# Changes to a nanobody against ribonuclease P protein

The target is the ribonuclease P protein component from the Terrabacteria group.

Target sequence: MLSRPQDFAALQEHGAMRSHPLLAARTRRTDLETTRFGLATGRVLGSAVVRNRVRRRLREALRVMAPSFQPGWDVLIIARPAIVAADHEAVVTALGRLLGRAGVLGGREA

Starting nanobody, numbered sequentially along the chain: QVQLVESGGGLVQVGGSLRLSCVVSGSISRLLFIGWYRQAPGKRREMVADIFGGDVKVYAGSVKGRFTISRDNAKKTSYLQMNNVKPEDTGVYYCRLKSGSIYWGQGTQVTVSS

All structures and binding outcomes described here come from computation rather than experiment.

## L32Y, D55P and K57I

In the starting binder, L32 rests against target E89, D55 forms a salt bridge with target R97, and K57 grazes target G107 and R108. On this prediction, replacing all three would weaken binding. No reliable binding arrangement emerges. Losing the charge pair may contribute, but the changes cannot be separated. The starting design remains the current lead.

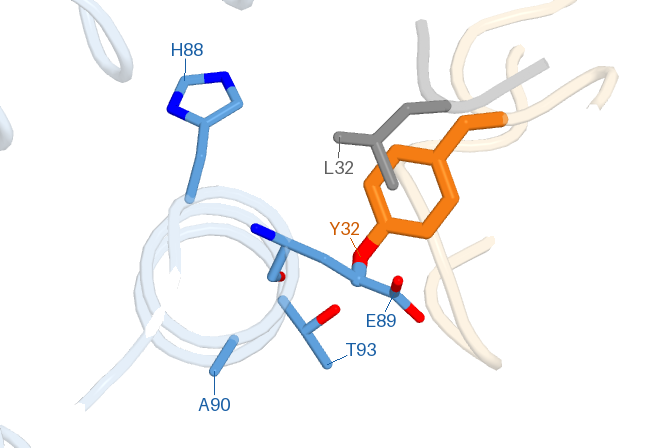
L32Y near target H88, E89, A90 and T93, with the old side chain gray, the new one orange and target residues blue. These views use one predicted model apiece and draw its polar contacts as dashes; the text follows the consensus of the predictions, so the two can differ.

## V56L and Y59T

In the binder's CDR2 loop, V56 contacts target T93 and G96, while Y59 touches target E109 and shares a backbone hydrogen bond with G107. With both changes, the binder plausibly binds about as well in the model, and neither is kept. L56 shifts to target G96 and L105, and T59 only brushes G107. Backbone bonds to target G107 and T93 disappear, suggesting that neither is indispensable here.

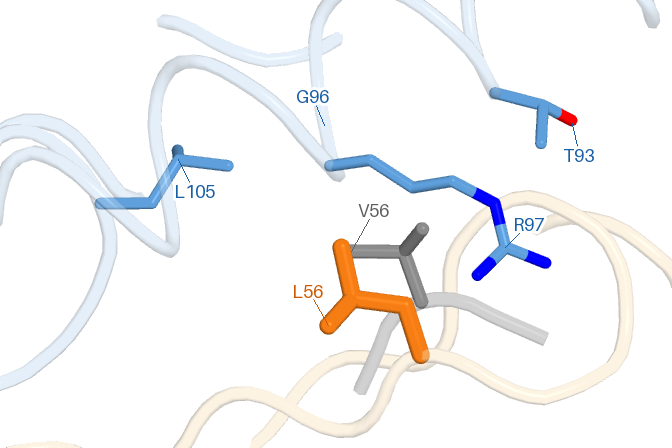
V56L beside target T93, G96, R97 and L105.

## G54A

Binder G54, in CDR2, hydrogen-bonds through its backbone to target T93. Under G54A, the interaction is predicted to be strongly favored, and this variant becomes the current lead. Alanine keeps the bond and adds contact with target E89. Its methyl group may fill a small gap while restraining a flexible loop.

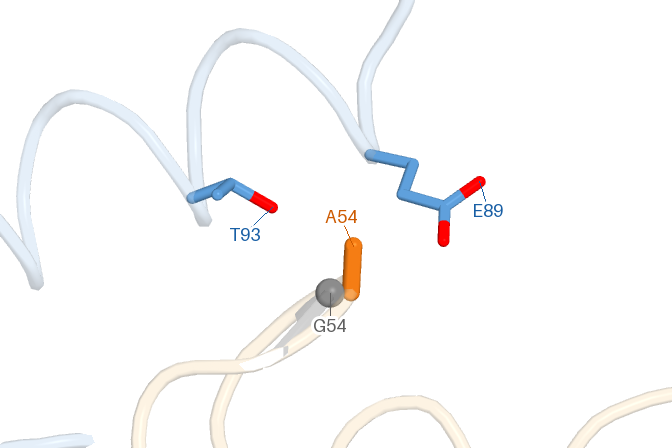
G54A beside target E89 and T93.

## D55I

Binder D55 pairs its negative charge with target R97. The D55I variant's affinity is estimated to be far lower than that of the current lead. The model finds no convincing complex, probably because isoleucine offers arginine neither an opposite charge nor a side-chain hydrogen bond.

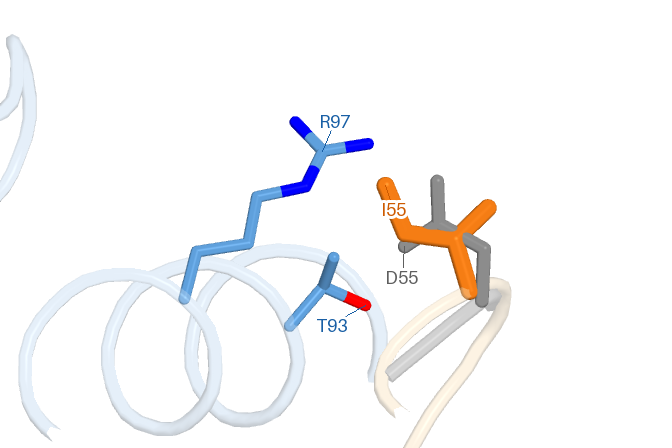
D55I laid onto the earlier design's pose, with target T93 and R97.

## G53L and V58Q

Consider binder G53, which skims target E89, V92 and T93, and binder V58, which lies against target L105 and G106. Changing both greatly hurts predicted binding and leaves the binder's placement uncertain. Leucine may crowd the target helix, or polar glutamine may suit the nonpolar loop contact poorly.

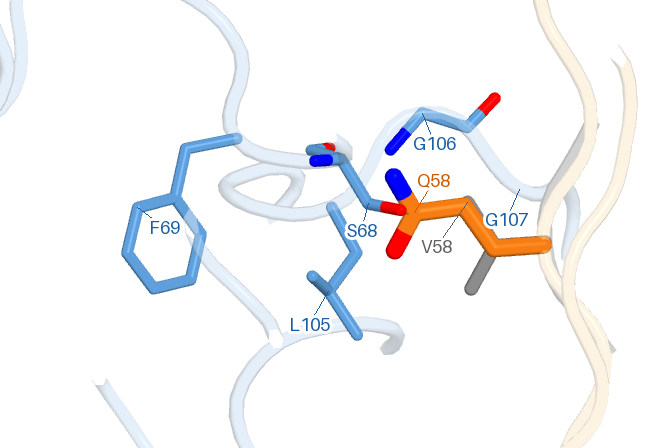
V58Q laid onto the earlier design's pose, with target S68, F69, L105, G106 and G107.

## D50E, A54G and D55N

Binder D50 hydrogen-bonds to target S68, A54 contacts target E89 and T93, and D55 pairs with target R97. Computationally, this variant binds much less favorably than the current lead, with no dependable structure. Although each change looks conservative, together they lengthen a hydrogen-bonding side chain, remove the helpful methyl group and neutralize a charge. Any of these could contribute.

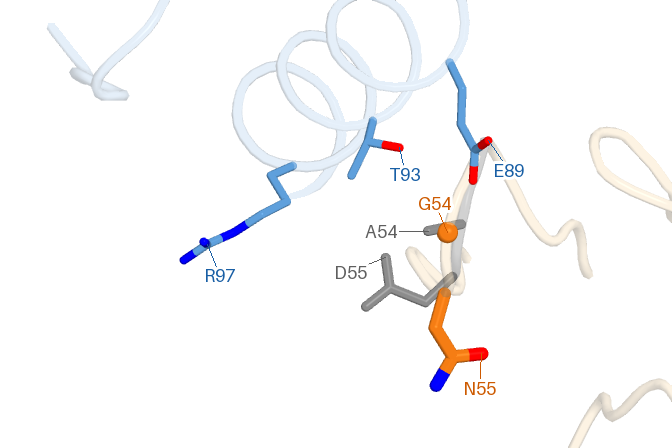
A54G and D55N near target E89, T93 and R97.

## L32T

Binder L32, in CDR1, leans on target E89. On this prediction, L32T would leave binding about the same, so leucine stays. Threonine contacts target V92 instead, and one modest contact may simply replace another.

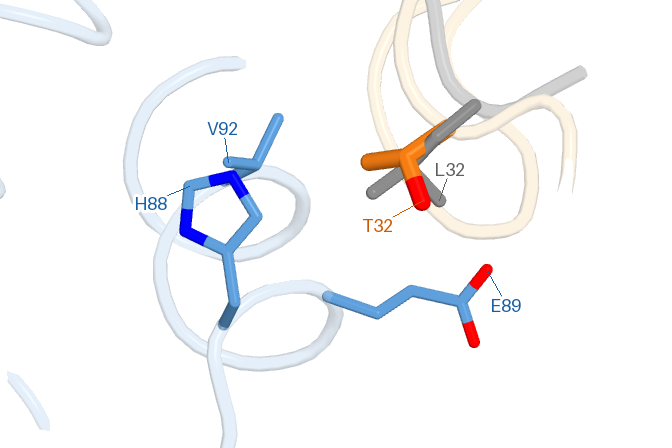
L32T beside target H88, E89 and V92.

## L31S and F33A

In CDR1, binder L31 has no lasting contact, while F33 sits against target V64 and V92. With both changes in place, the binder is expected to bind better, and it becomes the current lead.

S31 and A33 only brush the target, but their neighbors adjust: binder L32 moves onto target H88 and V92, and binder F52 reaches target V64. Several contacts with target E89 are lost, including binder R30's salt bridge. Removing bulk may let the surfaces settle together, though neither change is tested alone.

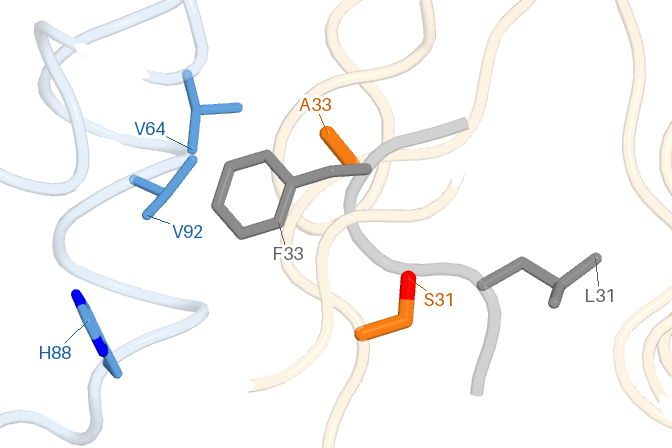
F33A and L31S with target V64, H88 and V92.

## R30K and K98Y

Binder R30 now rests on target E89, while K98, in CDR3, contacts target V64 and forms a salt bridge with E60. Under this variant, the modelled interaction is favored, and both changes carry forward.

K30 pairs with target D87. Y98 hydrogen-bonds to target E60 and lies against E60 and V64. Tyrosine may suit this mixed surface by offering both a ring and a hydroxyl, without placing a positive charge near target R63. Either change could account for the gain.

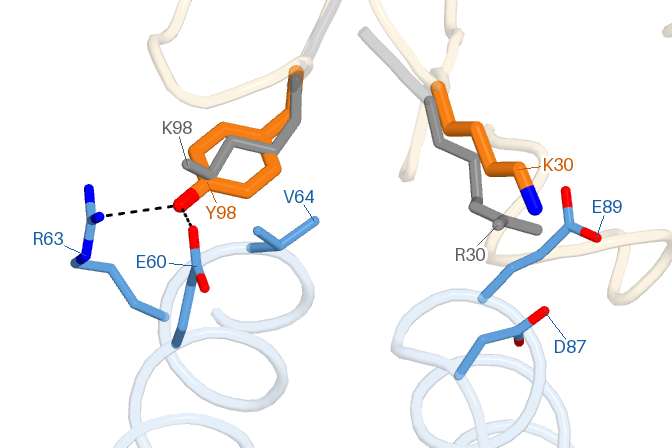
K98Y and R30K with target E60, R63, V64, D87 and E89.

## D55V

Binder D55 still forms its salt bridge with target R97. The D55V variant's affinity is estimated to be lower than that of the current lead. Valine scarcely reaches target T93 and R97, and contacts elsewhere slip. As with isoleucine, the likely cost is the missing charge pair.

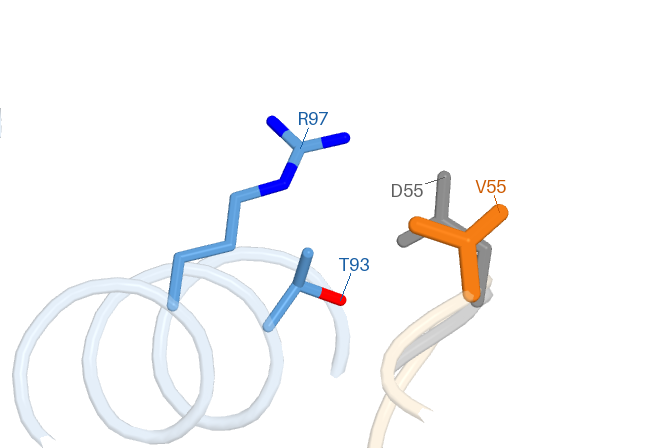
D55V beside target T93 and R97.

## L32G, F52T and I102L

Take binder L32, against target H88 and V92; F52, spread over target V64, M65, S68 and L105; and I102, just touching target R63. Changing all three sharply reduces predicted binding, and no trustworthy arrangement remains. Shrinking two packing side chains probably removes too much contact surface, although I102L may also contribute.

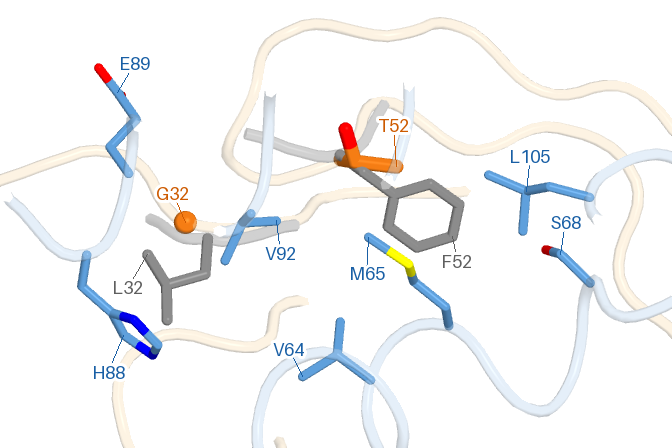
F52T and L32G laid onto the earlier design's pose, with target V64, M65, S68, H88, E89, V92 and L105.

## Y59I and R96A

Binder Y59 shares a backbone hydrogen bond with target G107, and R96, in CDR3, hydrogen-bonds to the backbone of target V64. Computationally, this variant binds far less favorably than the current lead. The binder sits differently, and neither new residue holds a steady contact. An earlier variant tolerates threonine at position 59, so losing R96 is the likelier, though unproven, cause.

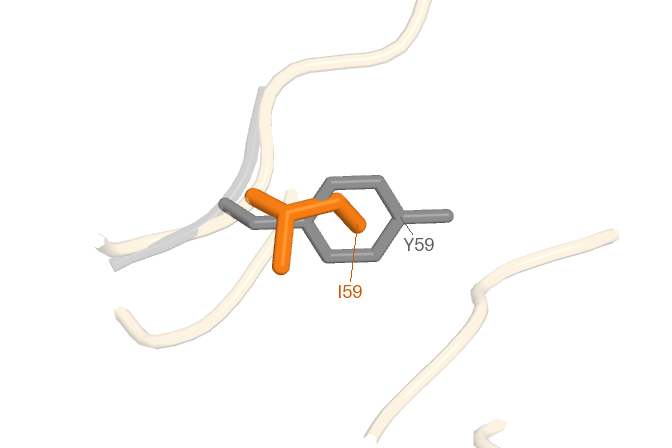
Y59I with the old binder laid onto the new pose and no target residue close enough to draw.

## S31I, F52Y and S101G

Binder S31 grazes target E89, F52 covers target V64, M65, S68 and L105, and S101 makes no consistent contact. On this prediction, the three changes would strengthen binding, and all enter the current lead.

Y52 retains packing against target V64, M65 and S68 and adds a hydrogen bond to S68. Binder Y98 gains a hydrogen bond to target H88, and binder I102 meets target V64. I31 and G101 remain peripheral, making the new hydroxyl a plausible explanation, though its effect is not isolated.

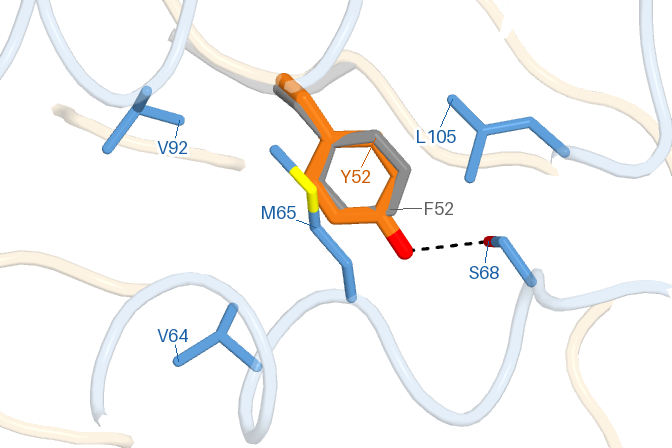
F52Y among target V64, M65, S68, V92 and L105.

## Y52R

Binder Y52 lies across target V64, M65 and S68, hydrogen-bonding to the serine. With Y52R in place, the binder is expected to bind much worse. Arginine still hydrogen-bonds to target S68 but packs only against M65. The hydrogen bond apparently cannot make up for the ring's broad contact.

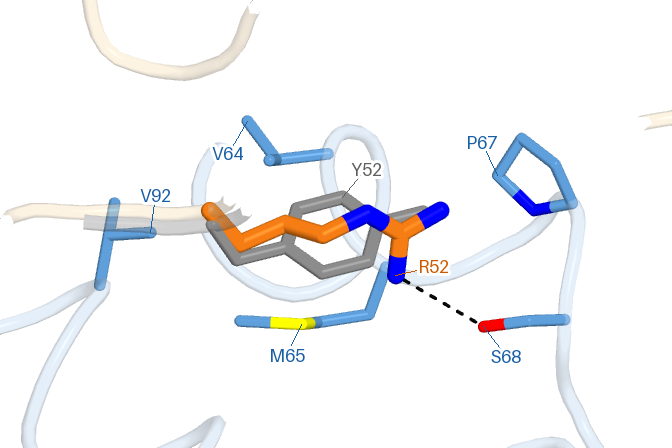
Y52R among target V64, M65, P67, S68 and V92.

## A54H and R96I

The backbone of binder A54 hydrogen-bonds to target T93, while binder R96 bonds to the backbone of target V64. Under this variant, the computed interaction is strongly disfavored. The binder repositions, leaving H54 without a stable partner and I96 just grazing target L105. Histidine may be too bulky, and isoleucine cannot supply arginine's hydrogen bond, so either could be responsible.

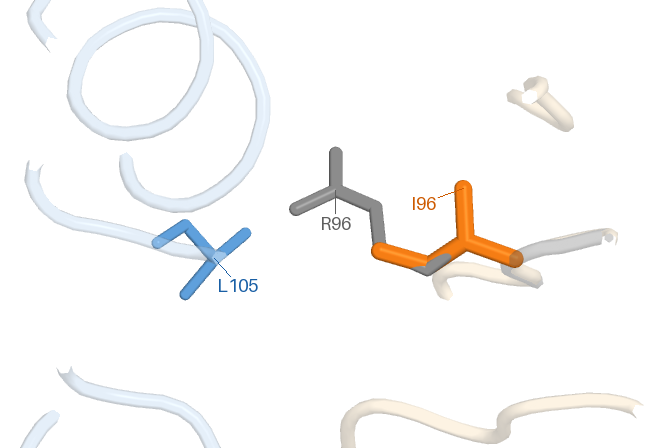
R96I near target L105, with the old binder laid onto the new pose.

## Y52S

Binder Y52 presents a ring to target V64 and M65 and a hydrogen bond to S68. The Y52S variant's affinity is estimated to be far below that of the current lead, with no well-defined complex. Serine keeps a hydroxyl but lacks tyrosine's reach and surface, again suggesting that the ring matters.

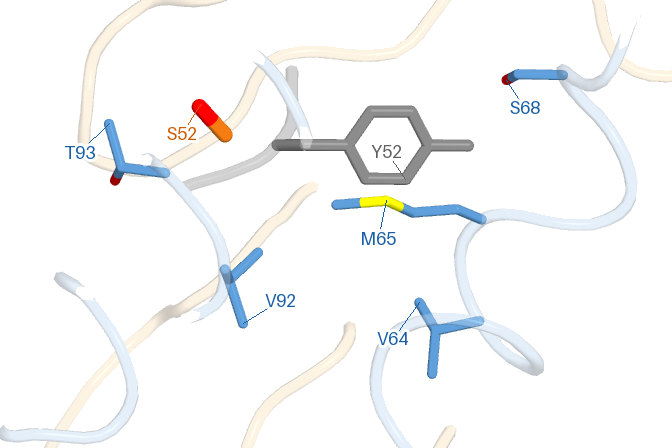
Y52S laid onto the earlier design's pose, with target V64, M65, S68, V92 and T93.

## The resulting design

The best design carries R30K, L31I, F33A, F52Y, G54A, K98Y and S101G. Its interface is modelled with confidence, and it is predicted to bind far better than the starting nanobody.

Final sequence: QVQLVESGGGLVQVGGSLRLSCVVSGSISKILAIGWYRQAPGKRREMVADIYGADVKVYAGSVKGRFTISRDNAKKTSYLQMNNVKPEDTGVYYCRLYSGGIYWGQGTQVTVSS

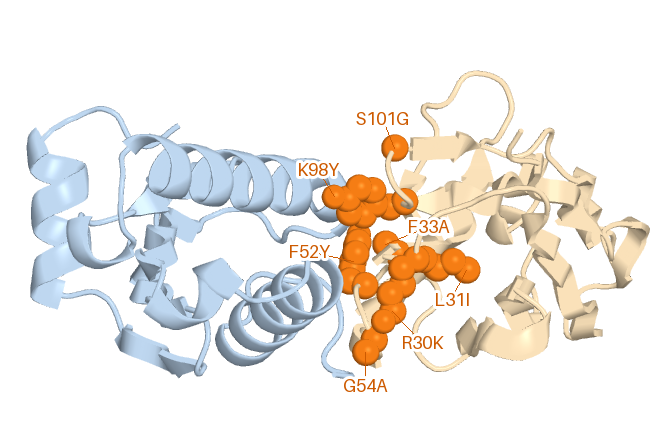
The final complex, with the target pale blue, the binder pale orange and side chains that differ from the start as orange spheres.

## What this target wants from a binder

The predictions most clearly favor three binder features: an aromatic ring at 52 against target V64, M65 and S68, alanine rather than glycine at 54 beside target T93, and aspartate at 55 opposite target R97.

With less certainty, because the evidence comes from combined changes, they favor binder R96 bonding to the backbone of target V64, Y98 spanning target E60 and H88, and V58 against target L105 and G106. In CDR1, they favor lysine at 30 near target D87 and E89 (its final salt-bridge partner), leucine or threonine at 32, and a small residue at 33.

The predictions argue against removing the charge at binder position 55 or the ring at 52. They also suggest avoiding bulky residues at 53 and 54 and nonpolar replacements for R96.